Minibinder variants against a dinitrogenase cofactor biosynthesis domain protein

The target was a bacterial protein containing a dinitrogenase iron-molybdenum cofactor biosynthesis domain, and the sequence used may be just one domain of it.

Target sequence: MKIAIPTVNGRLNMHFGHCVAFTLLDINPESKTITATTELDAPPHEPGLLPPWLAERGVNMIIAGGMGQRAQQLFNAQNIEVIVGAPAEDPETLVKAYMAGALEPGQNACDH

Starting binder, a 94-residue minibinder: SINIMDAVDWIELALQEYFGEERVSLEEIKEAVSTIRRLVRELGIEKPEAFLKLLKEFAEKYRNDEKLHAIYDQMVYEAKSFVAREAEKARRQQ

Here is the predicted structure of the unmutated complex.
Amino acid sequence: MKIAIPTVNGRLNMHFGHCVAFTLLDINPESKTITATTELDAPPHEPGLLPPWLAERGVNMIIAGGMGQRAQQLFNAQNIEVIVGAPAEDPETLVKAYMAGALEPGQNACDH
Amino acid sequence: SINIMDAVDWIELALQEYFGEERVSLEEIKEAVSTIRRLVRELGIEKPEAFLKLLKEFAEKYRNDEKLHAIYDQMVYEAKSFVAREAEKARRQQ
């Protein structure tokens, strides 16, 4: 399973559509381990570009801070699950929180 | 050359991808964009610098209204992105 996180300065970039990089984390969901971590330069900003671009790179899930409903629908159309409202933490912390069940859609305005 | 009305259309799409409905509705996006489109036409804005100045003035005007400030501030960001992209496209076509 491959998770994408938009990143800036080693942390989640709250500005999903304007990020300059993604951190991609491969996980084994059965063992709850991170098996690989890579970084990609983001393509130039353009509405509608990122969902098919990430799908072509094998991404199954994106964890983001803010994301509009139109962008969420475009990701879902590519069979990419979306978690929004995530804090500006480092990608490994976010992925570990996801695997522990502590990171869910719509929960990031509260302490979890 | 950069077409300001194309920038307005770009901004409308980008705002719809950026804002969730719970934060800013589609109708609020369309209303704010319609206001800017009308002013661009009425003032005859054809240069990117004047367009960015207009957007920045609106963001400042509404700095105490969280929702409107967020909308116009994001428009400034999207306008800068469009201008940069169009400048890059022009360089590649030479």
């Amino acid at each position: 399973m491959k998770i994408a996180i938009p990143t800036v300065n080693g942390r989640l970039n709250m500005h999903f559509g304007h990020c300059v990089a993604f951190t991609l984390l491969d996980i084994n969901p059965e063992s709850k381990t991170i098996t690989a971590t890579t970084e990609l330069d983001a393509p130039p900003h353009e509405p509608g570009l990122l969902p098919p671009w990430l799908a072509e790179r094998g991404v199954n899930m994106i964890i983001a801070g803010g994301m509009g409903q139109r962008a969420q629908q475009l990701f879902n159309a590519q069979n990419i699950e979306v978690i929004v409202g995530a804090p500006a933490e480092d990608p490994e912390t976010l992925v570990k929180a996801y695997m522990a069940g502590a990171l869910e859609p719509g929960q990031n305005a509260c302490d979890h | 050359s950069i077409n300001i009305m194309d920038a307005v259309d770009w901004i409308e799409l980008a705002l719809q991808e950026y804002f969730g409905e719970e934060r800013v509705s589609l109708e609020e996006i369309k209303e704010a964009v319609s206001t800017i489109r009308r002013l661009v036409r009425e003032l005859g804005i054809e240069k990117p610098e004047a367009f960015l100045k207009l957007l920045k003035e609106f963001a400042e005007k509404y700095r105490n209204d969280e929702k409107l400030h967020a909308i116009y501030d994001q428009m400034v960001y999207e306008a800068k992105s469009f201008v940069a992209r169009e400048a890059e496209k022009a360089r590649r076509q030479q």

The site on the target consisted mostly of loops, at His15 to His18, His45 to Gly48 and Gly66 to Gly68, together with a helical stretch from Gln69 to Leu74. The binder faced it with helices 1 and 4. Every structure here, and every gain, loss or tie, was estimated by computation rather than measured. Each trial made one swap in the incumbent, the best binder up to that point.

Trial 1 made Q16I in binder helix 1, where Gln16 rested against target Arg70. Our model suggested that the swap hindered recognition of the target, and the starting design stayed. The variant could not be placed reliably, so its contacts were unknown. A flexible, polar side chain may suit the charged arginine better than a branched hydrocarbon does.

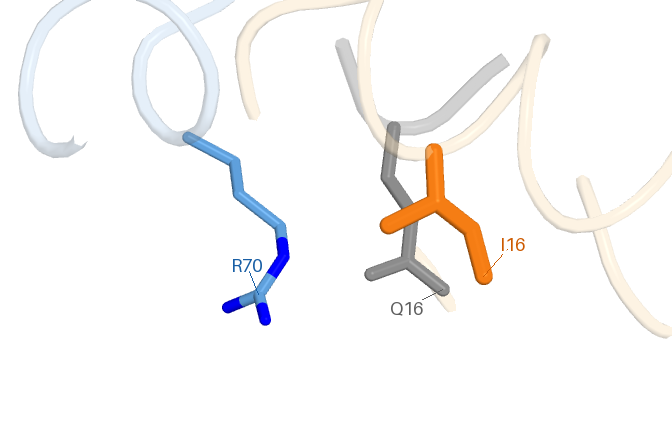
Q16I beside target Arg70, with the old side chain in gray, the new one in orange and target residues in blue. Only one of the repeated predictions is pictured each time, with dashes for its possible hydrogen bonds; some don't hold up in repeat predictions, and the text doesn't count them.

Trial 2 tested E17K. Binder Glu17, in helix 1, lay against target Pro47, Arg70 and Ala71, hydrogen-bonded to the backbone of Gly48, and shared a backbone-to-backbone hydrogen bond with Gly68. By the prediction, E17K likely disfavored complex formation, and it was dropped. No dependable binding geometry emerged. Lysine cannot accept a hydrogen bond as glutamate does, and its positive charge would plausibly be unwelcome near Arg70.

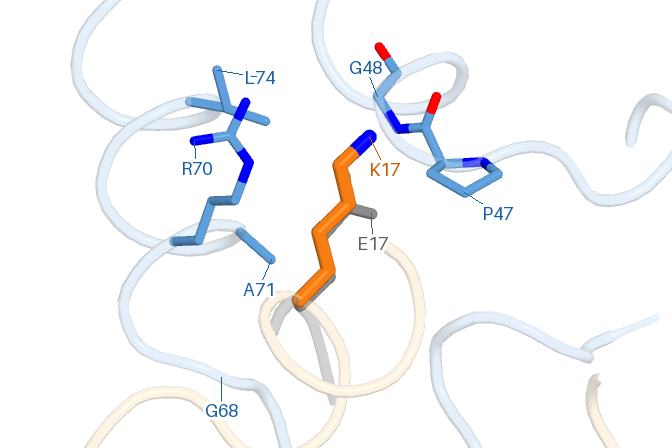
E17K, overlaid on the earlier design's pose, among target Pro47, Gly48, Gly68, Arg70, Ala71 and Leu74.

Trial 3, E17G, removed the same side chain from its place by target Pro47, Gly48 and Arg70. The binder bearing it was predicted to underperform the incumbent and was set aside. Its position on the target was again uncertain. Since glycine adds no opposing charge, the result suggested that the glutamate itself was useful, although glycine may also have loosened the helix.

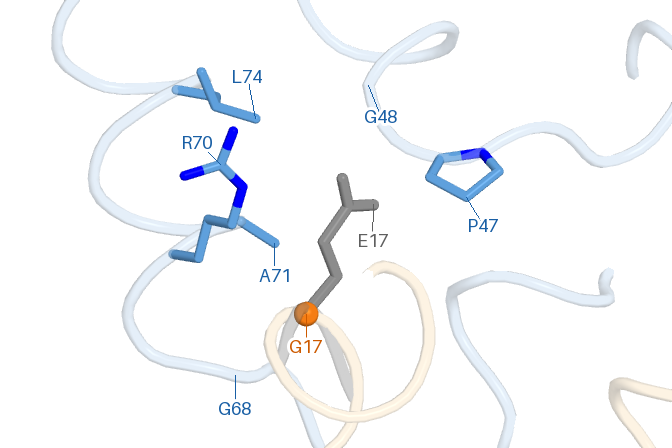
E17G, overlaid on the earlier design's pose, with target Pro47, Gly48, Gly68, Arg70, Ala71 and Leu74.

Trial 4 made A14G in helix 1, where binder Ala14 only grazed target Pro47. Our model suggested that this enhanced recognition, and the variant became the incumbent. Gly14 grazed Pro47 too, so its contacts did not explain the gain. Possibly the missing methyl group let the helix settle more comfortably against the proline.

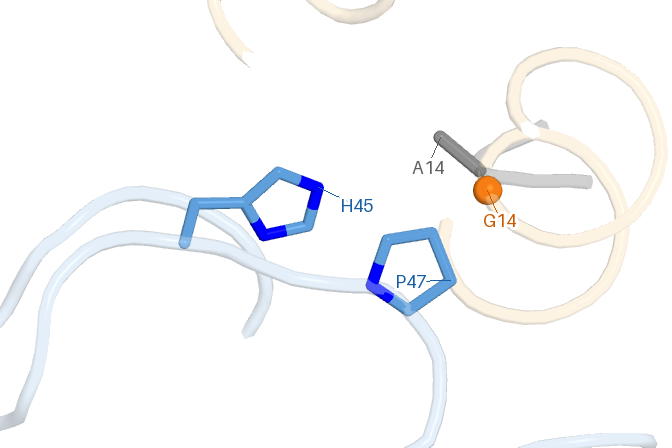
A14G near target His45 and Pro47.

Trial 5 tested E17Q. In the new incumbent, binder Glu17 had its earlier contacts and also a salt bridge to target Arg70. The swap was computed to disfavor complex formation strongly and was discarded. The variant had no trustworthy placement. Glutamine has nearly the shape of glutamate but is neutral, which pointed to the negative charge as an important feature here.

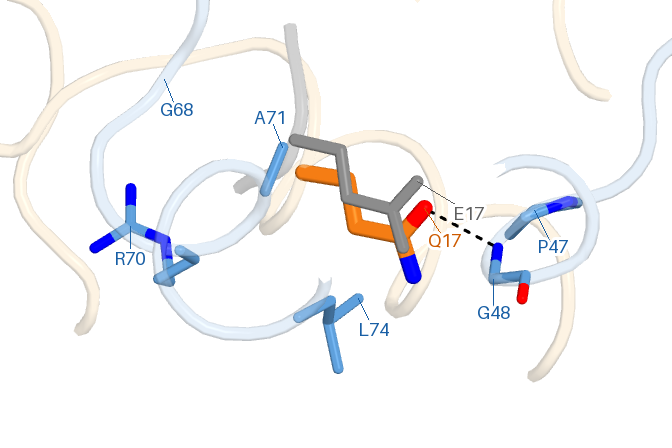
E17Q among target Pro47, Gly48, Gly68, Arg70, Ala71 and Leu74.

Trial 6 made W10I in helix 1, where binder Trp10 lay across target Glu46 and Pro47. The binder bearing W10I underperformed the incumbent in the prediction, so tryptophan stayed. Ile10 still met Pro47 but not Glu46, and binder Leu13 lost its packing against Pro47. Binder Arg85 gained a hydrogen bond to the backbone of target His45, which apparently could not make up for the loss of the broad indole ring.

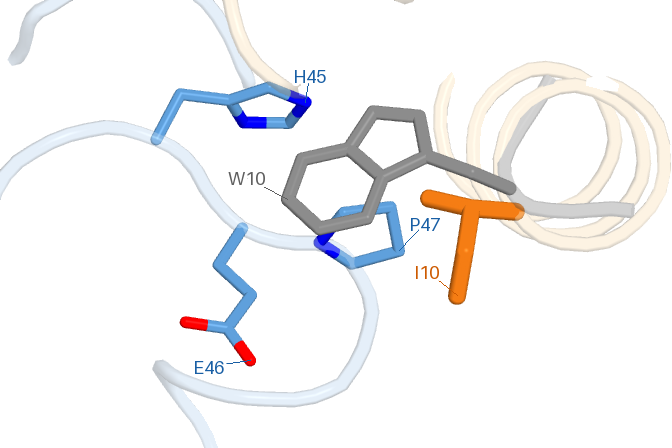
W10I beside target His45, Glu46 and Pro47.

Trial 7 tested A84K in helix 4, where binder Ala84 had no lasting contact with the target. Our model suggested that the swap hindered recognition, and it was not kept. Lys84 made no lasting contact either, leaving the result unexplained by the interface.

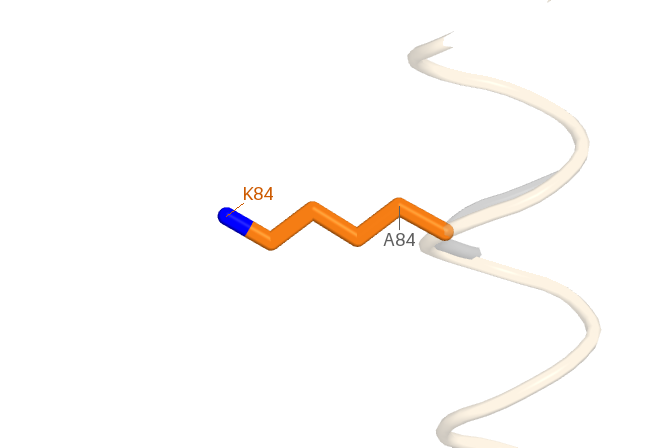
A84K, with no target residue close enough to be drawn.

Trial 8, W10L, again replaced the binder tryptophan that covered target Glu46 and Pro47. As modelled, it likely disfavored complex formation by a wide margin, and the incumbent stood. Leu10 only brushed Pro47. As with isoleucine, binder Leu13 came away from Pro47 while binder Arg85 bonded to the backbone of target His45. Aromatic faces stack well on proline rings, and both results suggested that a smaller aliphatic group could not cover this loop adequately.

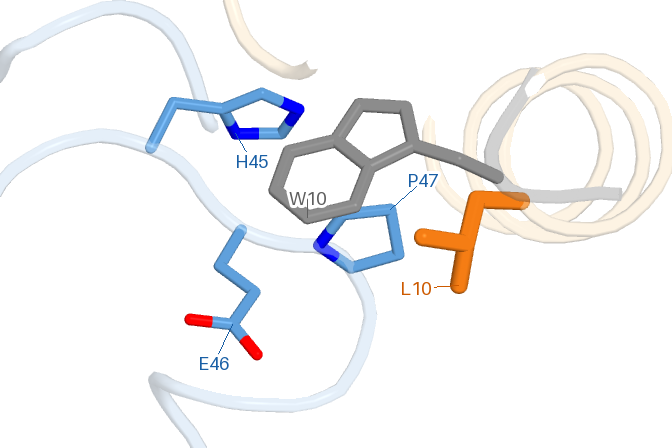
W10L beside target His45, Glu46 and Pro47.

Trial 9 made F19L in the loop after helix 1, where binder Phe19 lightly touched target Gly68 and Gln69. The variant was predicted to underperform the incumbent and was dropped. Leu19 skimmed target Met67 and Gly68. Binder Tyr18 shifted its packing from target His18 to Phe16 and His45, and binder Leu13 lost contact with target Arg70. The phenylalanine may therefore have mattered mainly by positioning its neighbors.

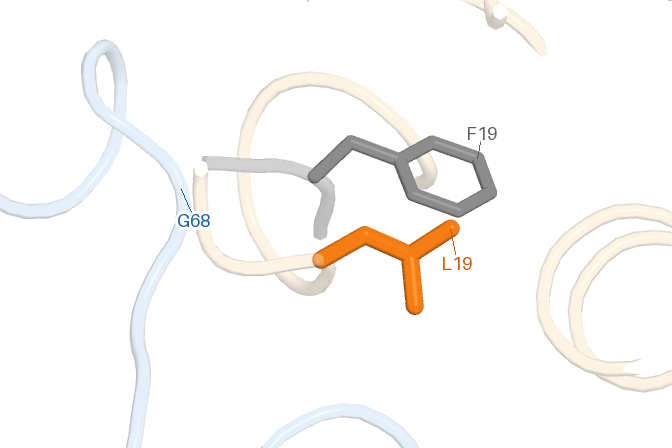
F19L near target Gly68.

Trial 10 tested G20P in the same loop, where binder Gly20 made glancing contact with target Met67 and Gly68. Our model suggested that G20P greatly enhanced recognition, and it joined A14G in the incumbent. Pro20 sat against target Gly66 and Met67. Its ring offered a nonpolar surface that glycine lacks, and its restricted backbone probably helped hold the loop in a shape suited to the target.

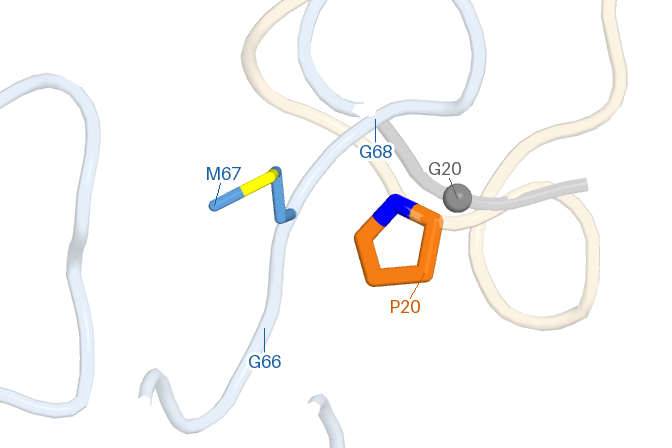
G20P beside target Gly66, Met67 and Gly68.

Trial 11 made Y18A at the end of helix 1. Binder Tyr18 hydrogen-bonded to target His15 and leaned on target Gly17 and His18. The swap was predicted to favor complex formation and was carried forward with A14G and G20P. Ala18 scarcely reached target Gly17 and Gly68, but binder Gln74, in helix 4, traded its packing on target His18 for a hydrogen bond to the Gly17 backbone. Despite its own contacts, the bulky tyrosine may have obstructed a better fit.

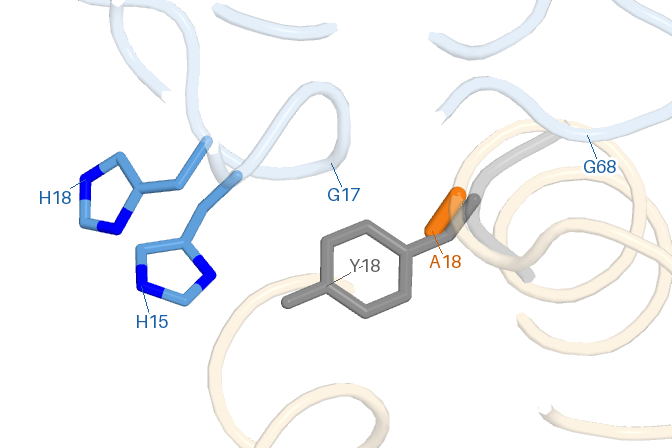
Y18A among target His15, Gly17, His18 and Gly68.

Trial 12 tested S81T in helix 4, where binder Ser81 rested on target His45. The binder bearing S81T performed about like the incumbent in the prediction, and serine was retained. Thr81 kept the His45 contact, and binder Gln74 gained a hydrogen bond to target His15. There seemed to be room for the extra methyl group, but no clear benefit from it.

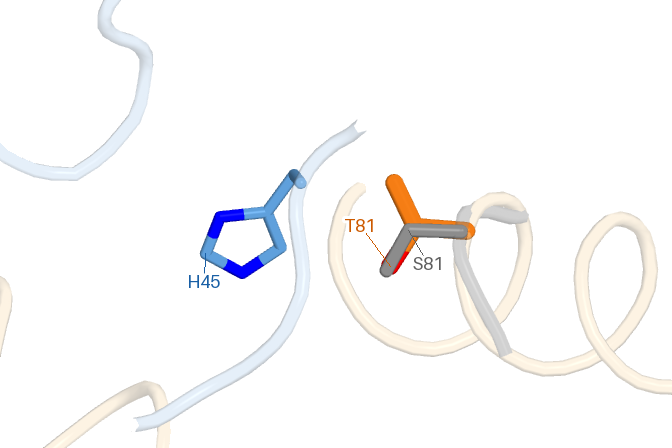
S81T beside target His45.

Trial 13 made M5L early in helix 1, where binder Met5 had no persistent target contact. Our model suggested that the swap did not appreciably affect recognition, and the incumbent was unchanged. Leu5 also stayed off the target, as might be expected when similar hydrophobic residues are exchanged outside the interface.

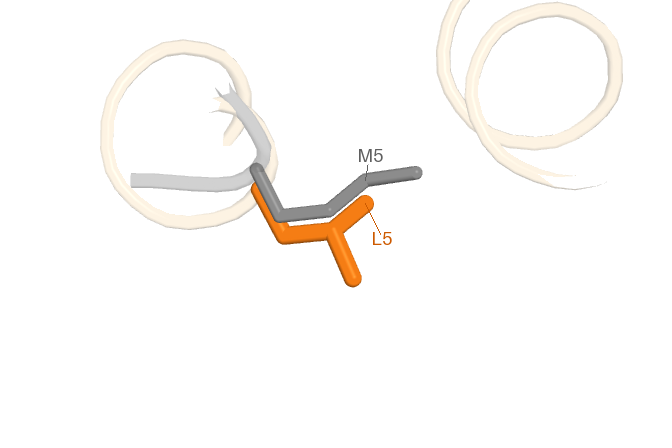
M5L, with no target residue near enough to be shown.

Trial 14 tested A18L, replacing the binder alanine that grazed target Gly17 and Gly68. By the prediction, A18L likely disfavored complex formation severely, so alanine stayed. Leu18 pressed against Gly17, and binder Gln74 lost its hydrogen bond to that residue's backbone. The bond was absent with both tyrosine and leucine at binder position 18, suggesting that a large side chain there denied Gln74 access to the target loop.

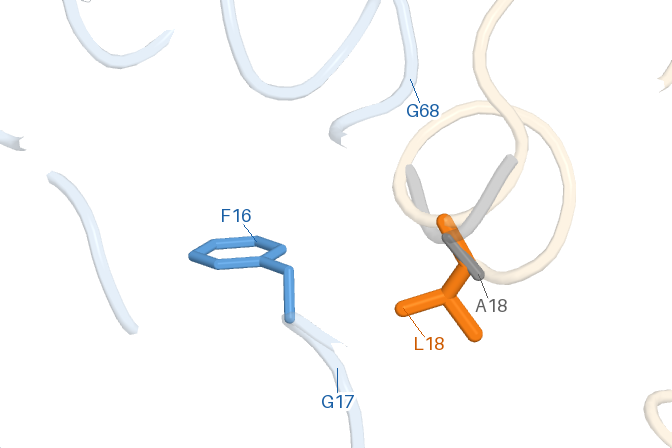
A18L beside target Phe16, Gly17 and Gly68.

Trial 15 made E17W. Binder Glu17 still lay against target Pro47 and Ala71, hydrogen-bonded to Gly48 and Gly68, and paired with Arg70. The binder bearing E17W was predicted to fall far below the incumbent and was discarded. Trp17 kept the backbone bond to Gly68 and contacted target Phe16, Gly48, Leu50, Pro51, Ala71 and Leu74, but the salt bridge and the Gly48 hydrogen bond were gone. Binder Leu13 also lost its packing on Arg70, binder Gln16 its backbone bond to Arg70, and binder Pro20 its contact with target Gly66. The large ring apparently displaced its neighbors and, like the other replacements here, could not supply the carboxylate's chemistry.

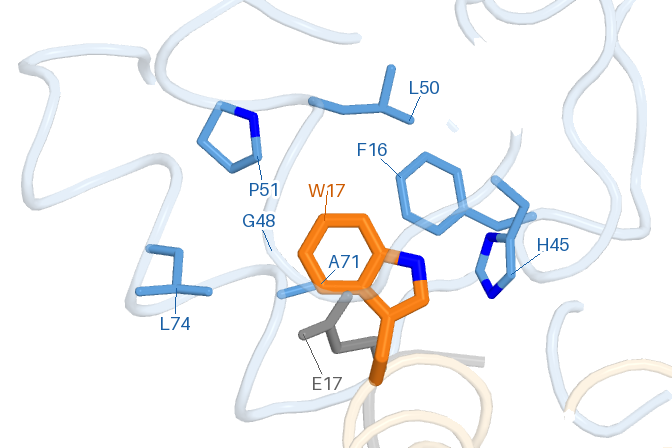
E17W among target Phe16, His45, Gly48, Leu50, Pro51, Ala71 and Leu74.

Trial 16 tested E78L in helix 4, where binder Glu78 both lay against target His45 and hydrogen-bonded to it. Our model suggested that the swap hindered recognition, and it was not kept. Leu78 hardly reached His45, and binder Pro20 lost its packing against target Met67. A hydrocarbon side chain cannot hydrogen-bond to histidine, which probably contributed to the loss.

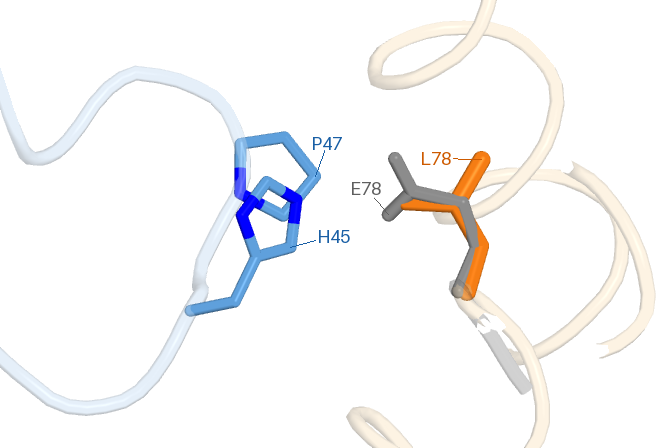
E78L near target His45 and Pro47.

Trial 17, E78T, replaced the same binder partner of target His45. The swap was computed to disfavor complex formation, and glutamate stayed. Thr78 preserved both the packing and the hydrogen bond, so the contacts did not account for the result. Glutamate's reach or charge, which neither leucine nor threonine matches, may have made it the better partner.

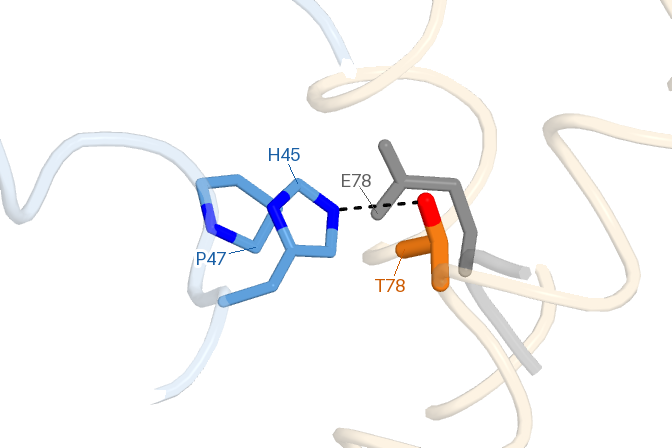
E78T near target His45 and Pro47.

The best design overall was the one from trial 11, carrying A14G, Y18A and G20P. It was predicted to be far better than the start, and its interface was modelled with confidence.

Final binder sequence: SINIMDAVDWIELGLQEAFPEERVSLEEIKEAVSTIRRLVRELGIEKPEAFLKLLKEFAEKYRNDEKLHAIYDQMVYEAKSFVAREAEKARRQQ

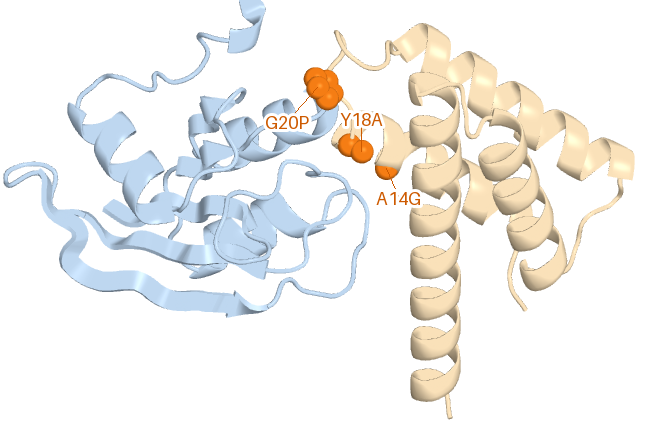
The whole final complex, with the target in pale blue, the binder in pale orange and the side chains that differ from the start as orange spheres.

Taken together, the predictions favored a binder with glutamate at position 17, where it could pair with target Arg70 and bond to the Gly48 backbone. They favored the broad aromatic face of binder Trp10 over target Glu46 and Pro47, with binder Leu13 alongside and the polar Gln16 against target Arg70. Small residues suited binder positions 14 and 18, and the following loop did best with Phe19 and a rigid Pro20 against target Gly66 and Met67. In binder helix 4, Glu78 was the preferred partner for target His45, and serine or threonine served at position 81. Binder Gln74, Tyr77 and Arg85 engaged target Gly17, the His18 and His45 pair, and Glu46 respectively, but were never varied. The predictions argued against giving up the acid at binder position 17 or 78, aliphatic replacements at 10, 16 or 19, bulk at 18, and lysine at 84.